The target is a DUF1203 domain-containing protein from Aspergillaceae.

Target sequence: MLKFTPLPTPLPPTPESNPTTHIKQVTHANSFPCRNCLQDGLPGEEMLLLTYNPFPSPSSSSSTSPYTVPSPIYIHRTPCAKYQCNGSVPEQQRKRLVAVRAYDAEQMMVGFAVVKGEELARKARELFGDEGVRFLFVHYAGPGCFAVRIDRGEEEEEEEEEEEEEE

Starting minibinder: GMGSFSPRERRVWEEGQELFQDLMEELAEAYEEGDREEAAETIVMLKELLRIMKMFAMEYGDPEAEQELEEMIQEFQEMLEEMRS

Computed backbone of the complex, before any changes:
């Protein structure tokens, strides 16, 4: 199954310790997607806008991938609960137009899809059908910013083991 | 602009061209049906696809392709703004 991974803990620093972080007021529903809780900010809330690099930092540095580009992202200014993956596509992504970018172990892009969010899970599984794909990044179409990381989940391994035992 | 692509990169680029063709067909259908919301969504998808293809053109040093892709992105952005104004 698909494992949707929000931003890692600890979250990026507050504006007091990072001057490039901006505070934004939420003015419209569905326009400020938080990458920690994977919920949209509600009108009246405040969001932090910051530059974030979603690629693992000490990846195989002997192989410098040209695709490791930082992205502007939002997170809630006020603490919010980190998203807990339940095996389904977060509503934040499902209701939007998205790109899915597939990366290999050297962080080279080896596949992609551009779809409505309702089709995200199906396309992600299709991309993972290529054993060379190590992980996926979802980007929101339009602004193009990073949304969430997807990995293969343990449920797929359990299902495969159960089928082998039944034979 | 694909003379320097590896076989894998060529495959990804060709898949991008195929998707572009499919999305252009979807856009034409949306216009024919007068479905402005579907047309706008398709334009957003086209822009994102072109952004991905531009990344390939940038990384493999094809500035003519890069410029052409950027111009198409801007044209689609203008179309989108006119539809939403």
């Amino acid at each position: 199954m698909l494992k949707f991974t929000p931003l890692p803990t600890p979250l990026p620093p507050t504006p007091e310790s990072n001057p490039t972080t901006h505070i934004k007021q939420v003015t419209h529903a569905n326009s400020f997607p938080c990458r920690n809780c994977l919920q949209d900010g509600l009108p009246g809330e405040e969001m932090l806008l910051l530059t974030y690099n979603p690629f693992p930092s000490p990846s195989s540095s002997s192989s410098t991938s040209p695709y490791t580009v930082p992205s502007p992202i939002y997170i809630h200014r006020t603490p919010c609960a980190k998203y807990q993956c339940n095996g389904s596509v977060p509503e934040q992504q499902r209701k939007r137009l998205v790109a899915v970018r597939a990366y290999d172990a050297e962080q080279m892009m080896v596949g992609f899809a551009v779809v409505k969010g309702e089709e995200l899970a199906r396309k992600a599984r299709e991309l993972f059908g290529d054993e060379g794909v190590r992980f996926l990044f979802v980007h929101y179409a339009g602004p193009g910013c990073f949304a969430v990381r997807i990995d293969r989940g343990e449920e797929e391994e359990e299902e495969e083991e159960e089928e082998e035992e039944e034979e | 602009g694909m003379g320097s692509f590896s076989p894998r990169e060529r495959r990804v680029w060709e898949e991008g061209q195929e998707l572009f063709q499919d999305l252009m067909e979807e856009l034409a259908e949306a216009y024919e049906e007068g479905d402005r919301e579907e047309a706008a969504e398709t334009i957003v998808m086209l822009k994102e696809l072109l952004r991905i293809m531009k990344m390939f053109a940038m990384e493999y040093g094809d500035p003519e392709a890069e410029q052409e892709l950027e111009e198409m992105i801007q044209e689609f952005q203008e179309m989108l703004e006119e539809m939403r104004s």

All structures and binding outcomes here are computational predictions, and none has been measured.

## Round 1

Problem: Binder Arg51 hydrogen-bonds to the target's Gly142 backbone, Phe56 rests against target Tyr67 and Met109, and Tyr60 grazes the surface. What do R51E, F56M and Y60F do?

Solution: The predicted effect is strongly negative, so the starting design stays. No reliable binding arrangement emerges, leaving no contacts to explain why.

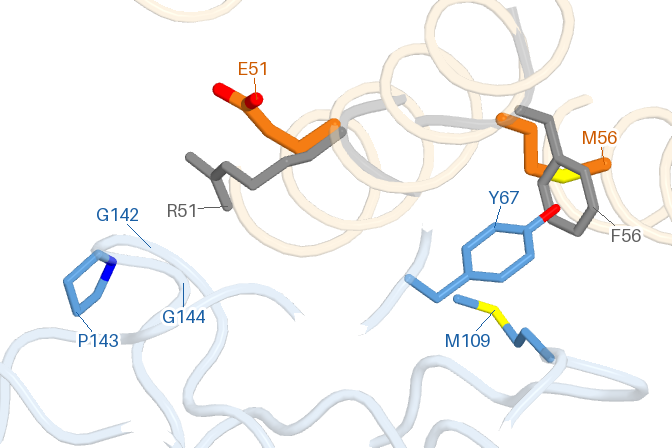
R51E and F56M overlaid on the earlier pose near Tyr67, Met109 and Gly142, with old side chains gray, new ones orange and target residues blue. In every panel, a dashed line is a polar contact in that particular model; some don't hold up in repeat predictions, and the text doesn't count them.

## Round 2

Problem: Binder Glu38 and Glu41 form salt bridges with target Lys116, and Glu41 also meets target Leu97. How do E38D and E41W fare?

Solution: They are expected to hurt and are dropped. Trp41 lies against Leu97 and Lys116, while the shorter Asp38 has no lasting contact. Losing both charge pairs may be the cost.

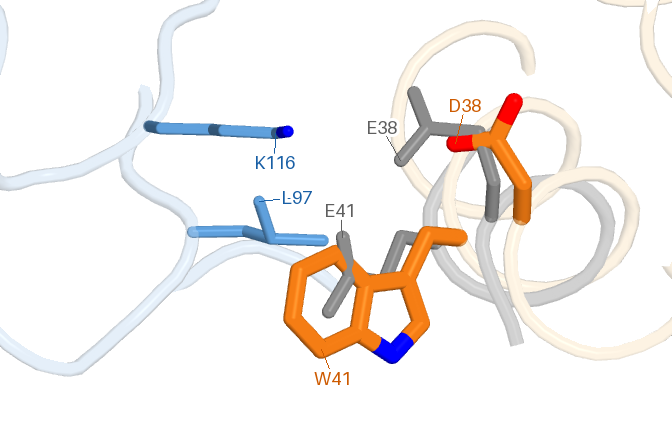
E38D and E41W beside target Leu97 and Lys116.

## Round 3

Problem: Binder Val44 touches target Leu97 and Ala141, Arg51 bonds to target Gly142, and Glu59 meets target Pro66 and Tyr67. What follows from V44W, R51L and E59F?

Solution: The modelled interface deteriorates sharply. Phe59 retains Tyr67, but Trp44 and Leu51 disengage, and binder Glu48 loses Ala141. Tryptophan may be too bulky here, though its effect is not isolated.

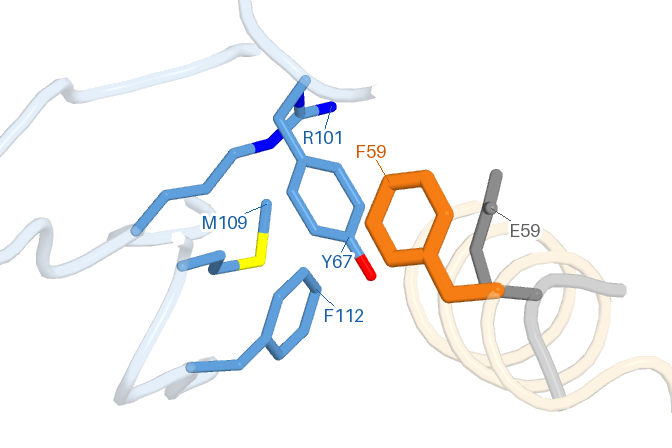
E59F, with the binders superimposed, near target Tyr67 and Met109.

## Round 4

Problem: Binder Glu48 pairs with target Arg101 and touches target Ala99, Val114 and Ala141. Binder Leu49 meets target Phe112, while Tyr60 has only glancing contacts. What about E48S, L49F and Y60F?

Solution: This variant is predicted to bind far worse. The binder sits differently, with Phe49 on target Leu97 and Val114 and Phe60 on Phe112. Serine cannot supply the salt bridge, which plausibly helps position the helix.

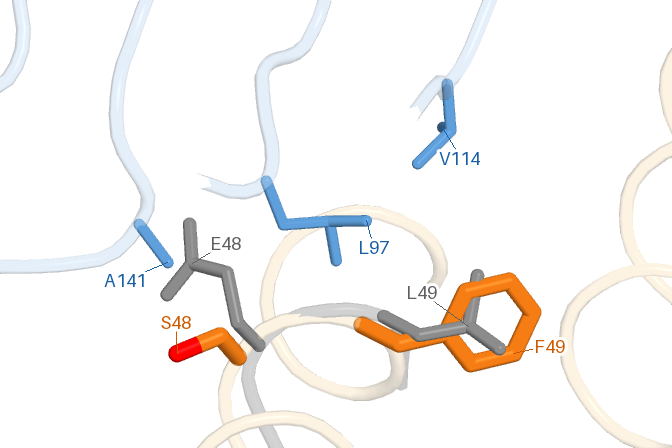
E48S and L49F, with the binders superimposed, near target Leu97, Val114 and Ala141.

## Round 5

Problem: Binder Glu9 grazes target Met108, and Glu59 lies against target Pro66 and Tyr67. What happens when E9Q and E59Q remove their charges?

Solution: The modelled interface improves, making this the best design so far. Gln9 has no stable contact, but Gln59 touches Met108 and hydrogen-bonds to Tyr67 and the target's Met109 backbone. Binder Leu49 gains target Val114, and binder Met53 and Phe56 gain target Phe112, although Arg51 loses its bond. Unlike glutamate, glutamine's side chain can donate hydrogen bonds, which may contribute to the pair's benefit.

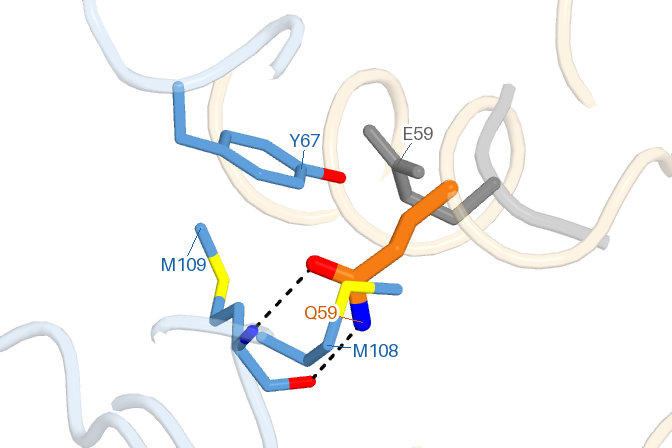
E59Q, with the binders superimposed, beside target Tyr67, Met108 and Met109.

## Round 6

Problem: Binder Val12 touches target Phe112, Met55 meets target Tyr67, Arg101 and Met109, and Phe76 has no regular partner. How do V12Q, M55L and F76L perform?

Solution: They underperform in silico and are discarded. Gln12 moves to target Val110 and Gly111, and Leu55 keeps only Tyr67. Reduced nonpolar cover over Phe112 is one possible cause.

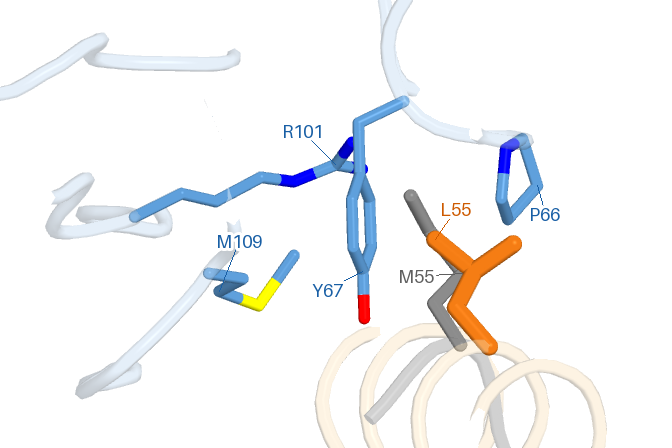
M55L among target Pro66, Tyr67, Arg101 and Met109.

## Round 7

Problem: Binder Glu38 now only brushes target Lys116, and Met55 has the contacts just described. What does E38A with M55L do?

Solution: Predicted binding is about unchanged, and neither is kept. Ala38 makes no persistent contact, and Leu55 touches target Met109. Leucine seems tolerable, which points toward V12Q or F76L in the previous round.

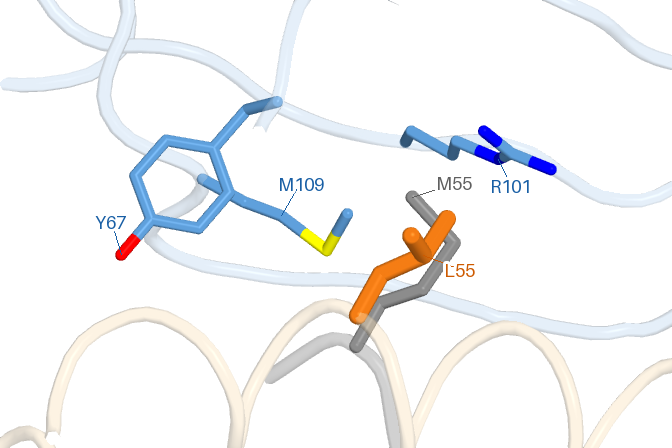
M55L beside target Tyr67, Arg101 and Met109.

## Round 8

Problem: Binder Val44 sits against target Leu97 and Ala141, while Gln59 hydrogen-bonds to target Tyr67 and Met109. What comes of V44W and Q59Y?

Solution: They are expected to hurt badly. Trp44 trades Ala141 for target Gly142, and Tyr59 meets target Pro66 and Met108 without either hydrogen bond. Binder Glu48 and Leu49 lose target Val114, suggesting that the large rings disturb the helix's fit.

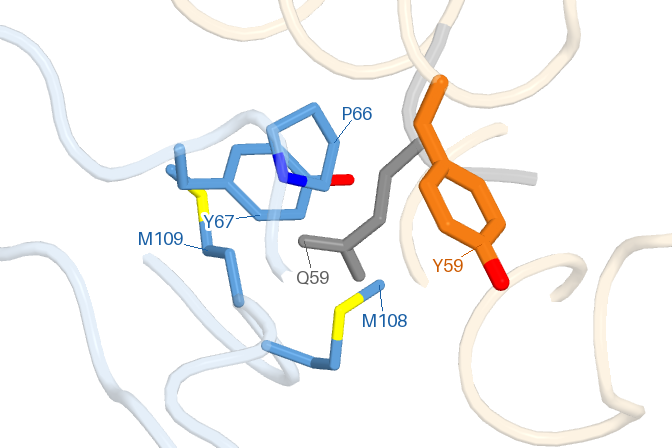
Q59Y near target Pro66, Tyr67, Met108 and Met109.

## Round 9

Problem: Binder Arg8 forms a salt bridge with target Asp130, while binder Leu49 and Phe56 both touch target Phe112. What is the effect of R8F, L49F and F56M?

Solution: The variant is predicted to bind much worse and cannot be placed reliably. Removing a charge pair while reshaping the nonpolar face could be responsible, but no contacts confirm this.

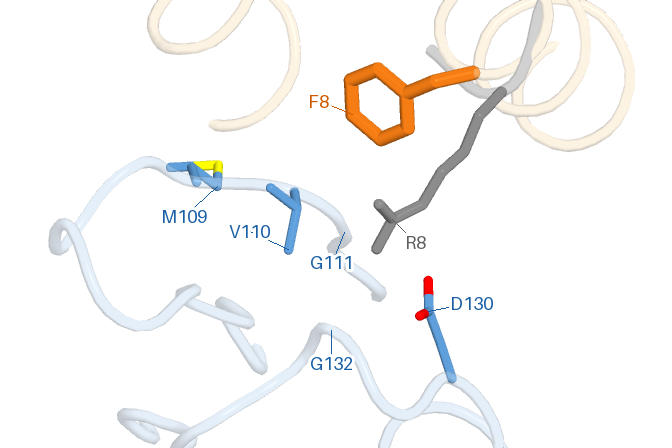
R8F overlaid on the earlier pose near target Val110 and Asp130.

## Round 10

Problem: Binder Leu49, Ile52 and Met53 all contact target Phe112. How does the design respond to L49Y, I52K and M53Q?

Solution: It underperforms severely in silico, with no dependable pose. Polar groups, especially a charged lysine, are probably costly to bury against this hydrophobic patch.

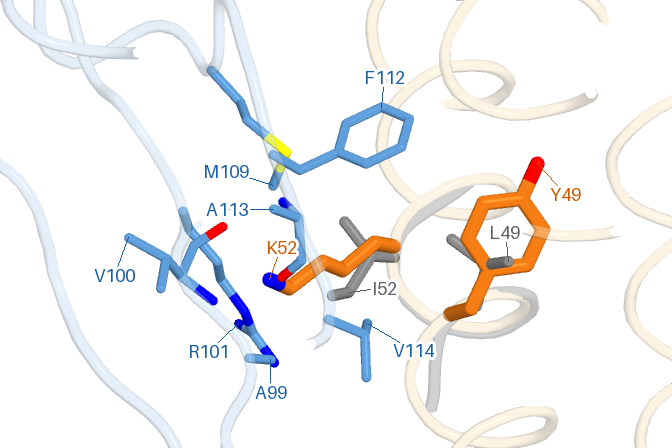
I52K and L49Y overlaid on the earlier pose near target Ala99, Met109, Phe112 and Val114.

## Round 11

Problem: Binder Arg8 pairs with target Asp130, Leu19 skims target Val114, and Phe56 covers target Met109 and Phe112. What do R8P, L19I and F56Q bring?

Solution: The predicted effect is heavily negative. Pro8 meets target Val110, Ile19 spans Phe112 to Val114, and Gln56 hydrogen-bonds to target Tyr67. These contacts apparently cannot replace the salt bridge and aromatic packing, and proline may also strain the first helix.

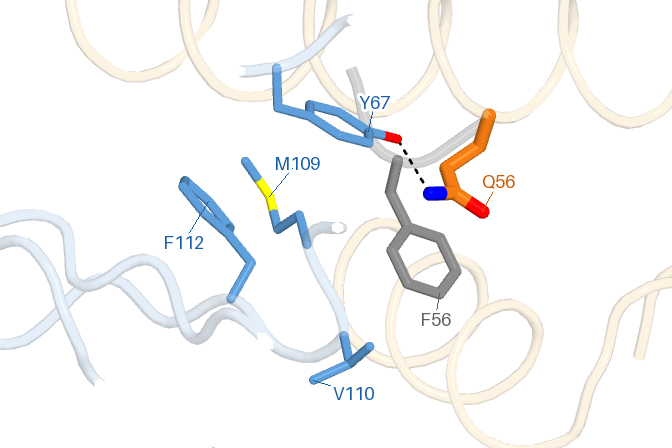
F56Q among target Tyr67, Met109 and Phe112.

## Round 12

Problem: Binder Leu19 scarcely reaches target Val114, and binder Tyr31 and Met58 have no consistent target contact. What results from L19N, Y31F and M58H?

Solution: The variant outperforms in silico and becomes the best design so far. Asn19 hydrogen-bonds to the Val114 backbone, His58 rests on target Tyr67 with a backbone hydrogen bond, and binder Met45 gains target Lys116. Phe31 stays unengaged. The new bonds plausibly secure both a target strand and a loop, though no substitution earns the credit alone.

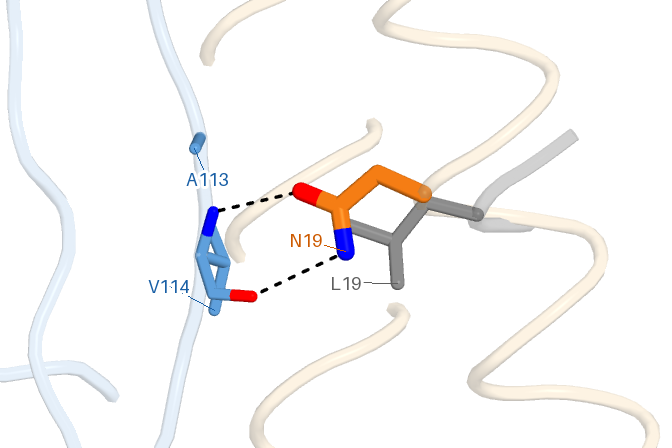
L19N beside target Ala113 and Val114.

## Round 13

Problem: Binder Val12 touches target Val110 and Phe112, Met45 spans target Leu97 and Val114 to Lys116, and His58 meets target Tyr67. How do V12I, M45E and H58Q compare?

Solution: The modelled interface deteriorates greatly. Ile12 keeps both partners, but Glu45 retains only Leu97 and Val114, and Gln58 lets go of Tyr67. A charge against two hydrophobic residues is a likely contributor.

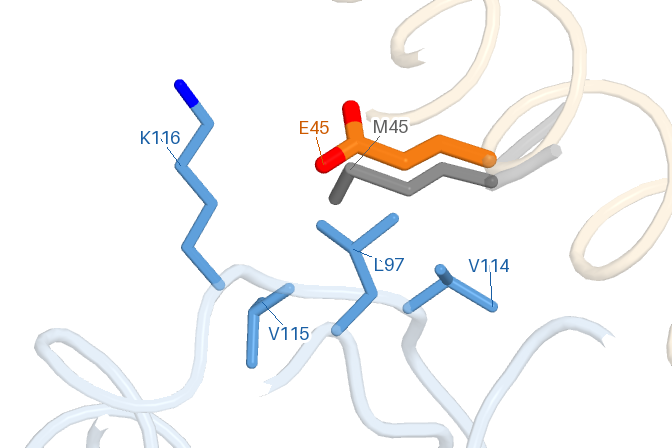
M45E near target Leu97, Val114, Val115 and Lys116.

## Round 14

Problem: Binder Glu37, Pro63 and Met83 lack stable target contacts. What do E37Q, P63A and M83V do?

Solution: The predicted effect is roughly neutral, and they are not retained. The replacements also stay off the target, which probably explains the result despite some contact shifts elsewhere.

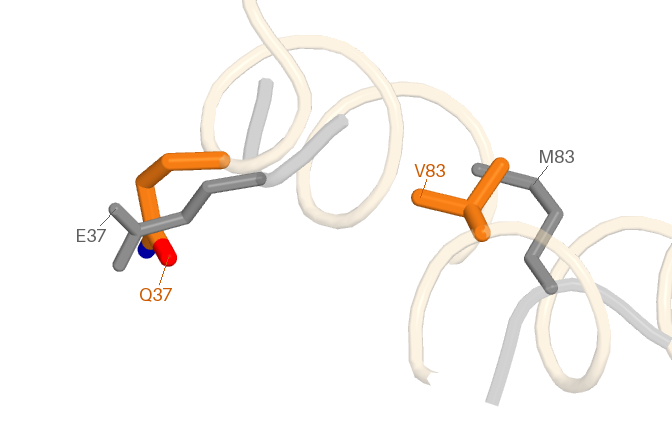
E37Q and M83V, with no target residue close enough to draw.

## Round 15

Problem: Binder Glu48 pairs with target Arg101 amid Ala99, Val114 and Ala141, while binder Gln59 bonds to the target's Met109 backbone. What follows from E48D and Q59R?

Solution: The pair is predicted to bind far worse. Asp48 keeps only Ala141, and Arg59 bonds to the target's Pro66 backbone instead. Aspartate preserves the charge but seems too short for the salt bridge, although losing Met109 may matter too.

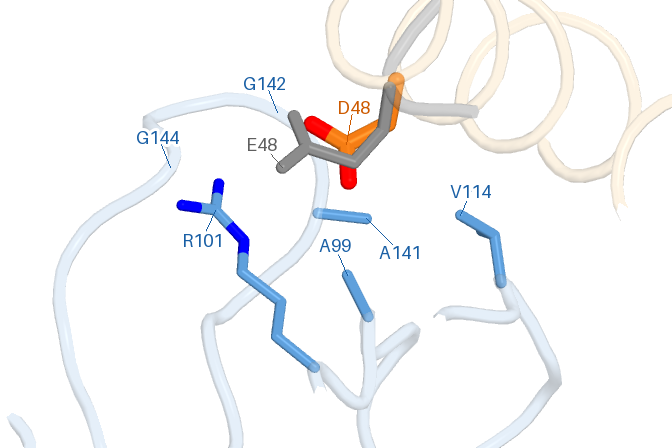
E48D among target Ala99, Arg101, Val114 and Ala141.

## Round 16

Problem: Binder Val44 contacts target Leu97 and Ala141, whereas binder Leu46 has no lasting target partner. What about V44I and L46I?

Solution: The variant performs about equally in silico and is not adopted. Ile44 keeps both contacts and Ile46 gains none, so position 44 appears to accept one extra carbon.

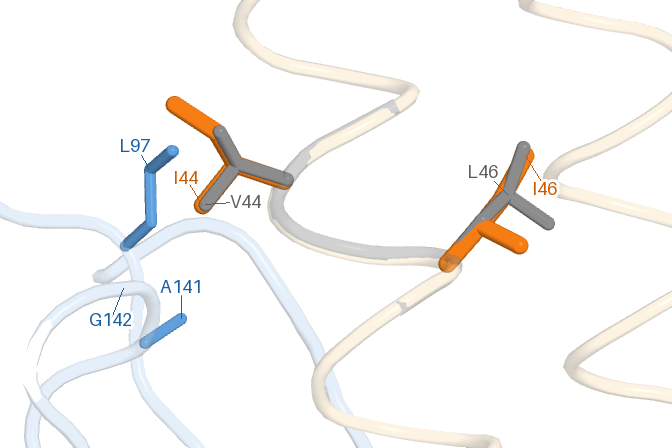
V44I and L46I with target Leu97, Ala141 and Gly142.

## The final design

The overall best comes from round 12 and carries E9Q, L19N, Y31F, M58H and E59Q. It is predicted to bind far better than the start, with a confidently modelled interface.

Final sequence: GMGSFSPRQRRVWEEGQENFQDLMEELAEAFEEGDREEAAETIVMLKELLRIMKMFAHQYGDPEAEQELEEMIQEFQEMLEEMRS

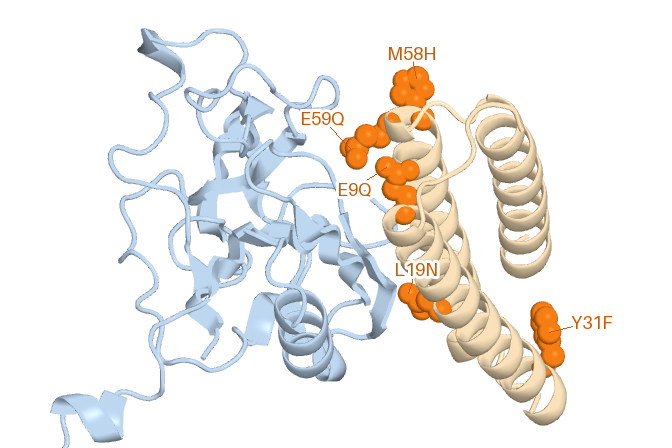
The final complex, with the target pale blue, the binder pale orange and side chains that differ from the start as orange spheres.

The predictions favor a hydrophobic binder face, with Val12, Met45, Leu49, Ile52, Met53 and Phe56 covering the target's Leu97, Met109, Phe112 and Val114, and a compact valine or isoleucine at binder position 44. Around it, they favor polar groups with suitable reach: binder Glu48 and Arg8 for salt bridges to target Arg101 and Asp130, the amides of binder Asn19 and Gln59 for the target's Val114 and Met109 backbones, and binder His58 against target Tyr67.

Because the substitutions come in groups, these individual preferences are inferences. The models disfavor charges at binder positions 45 and 52, large rings at 44, 49 and 59, shorter side chains at 48, and giving up the aromatic ring at 56.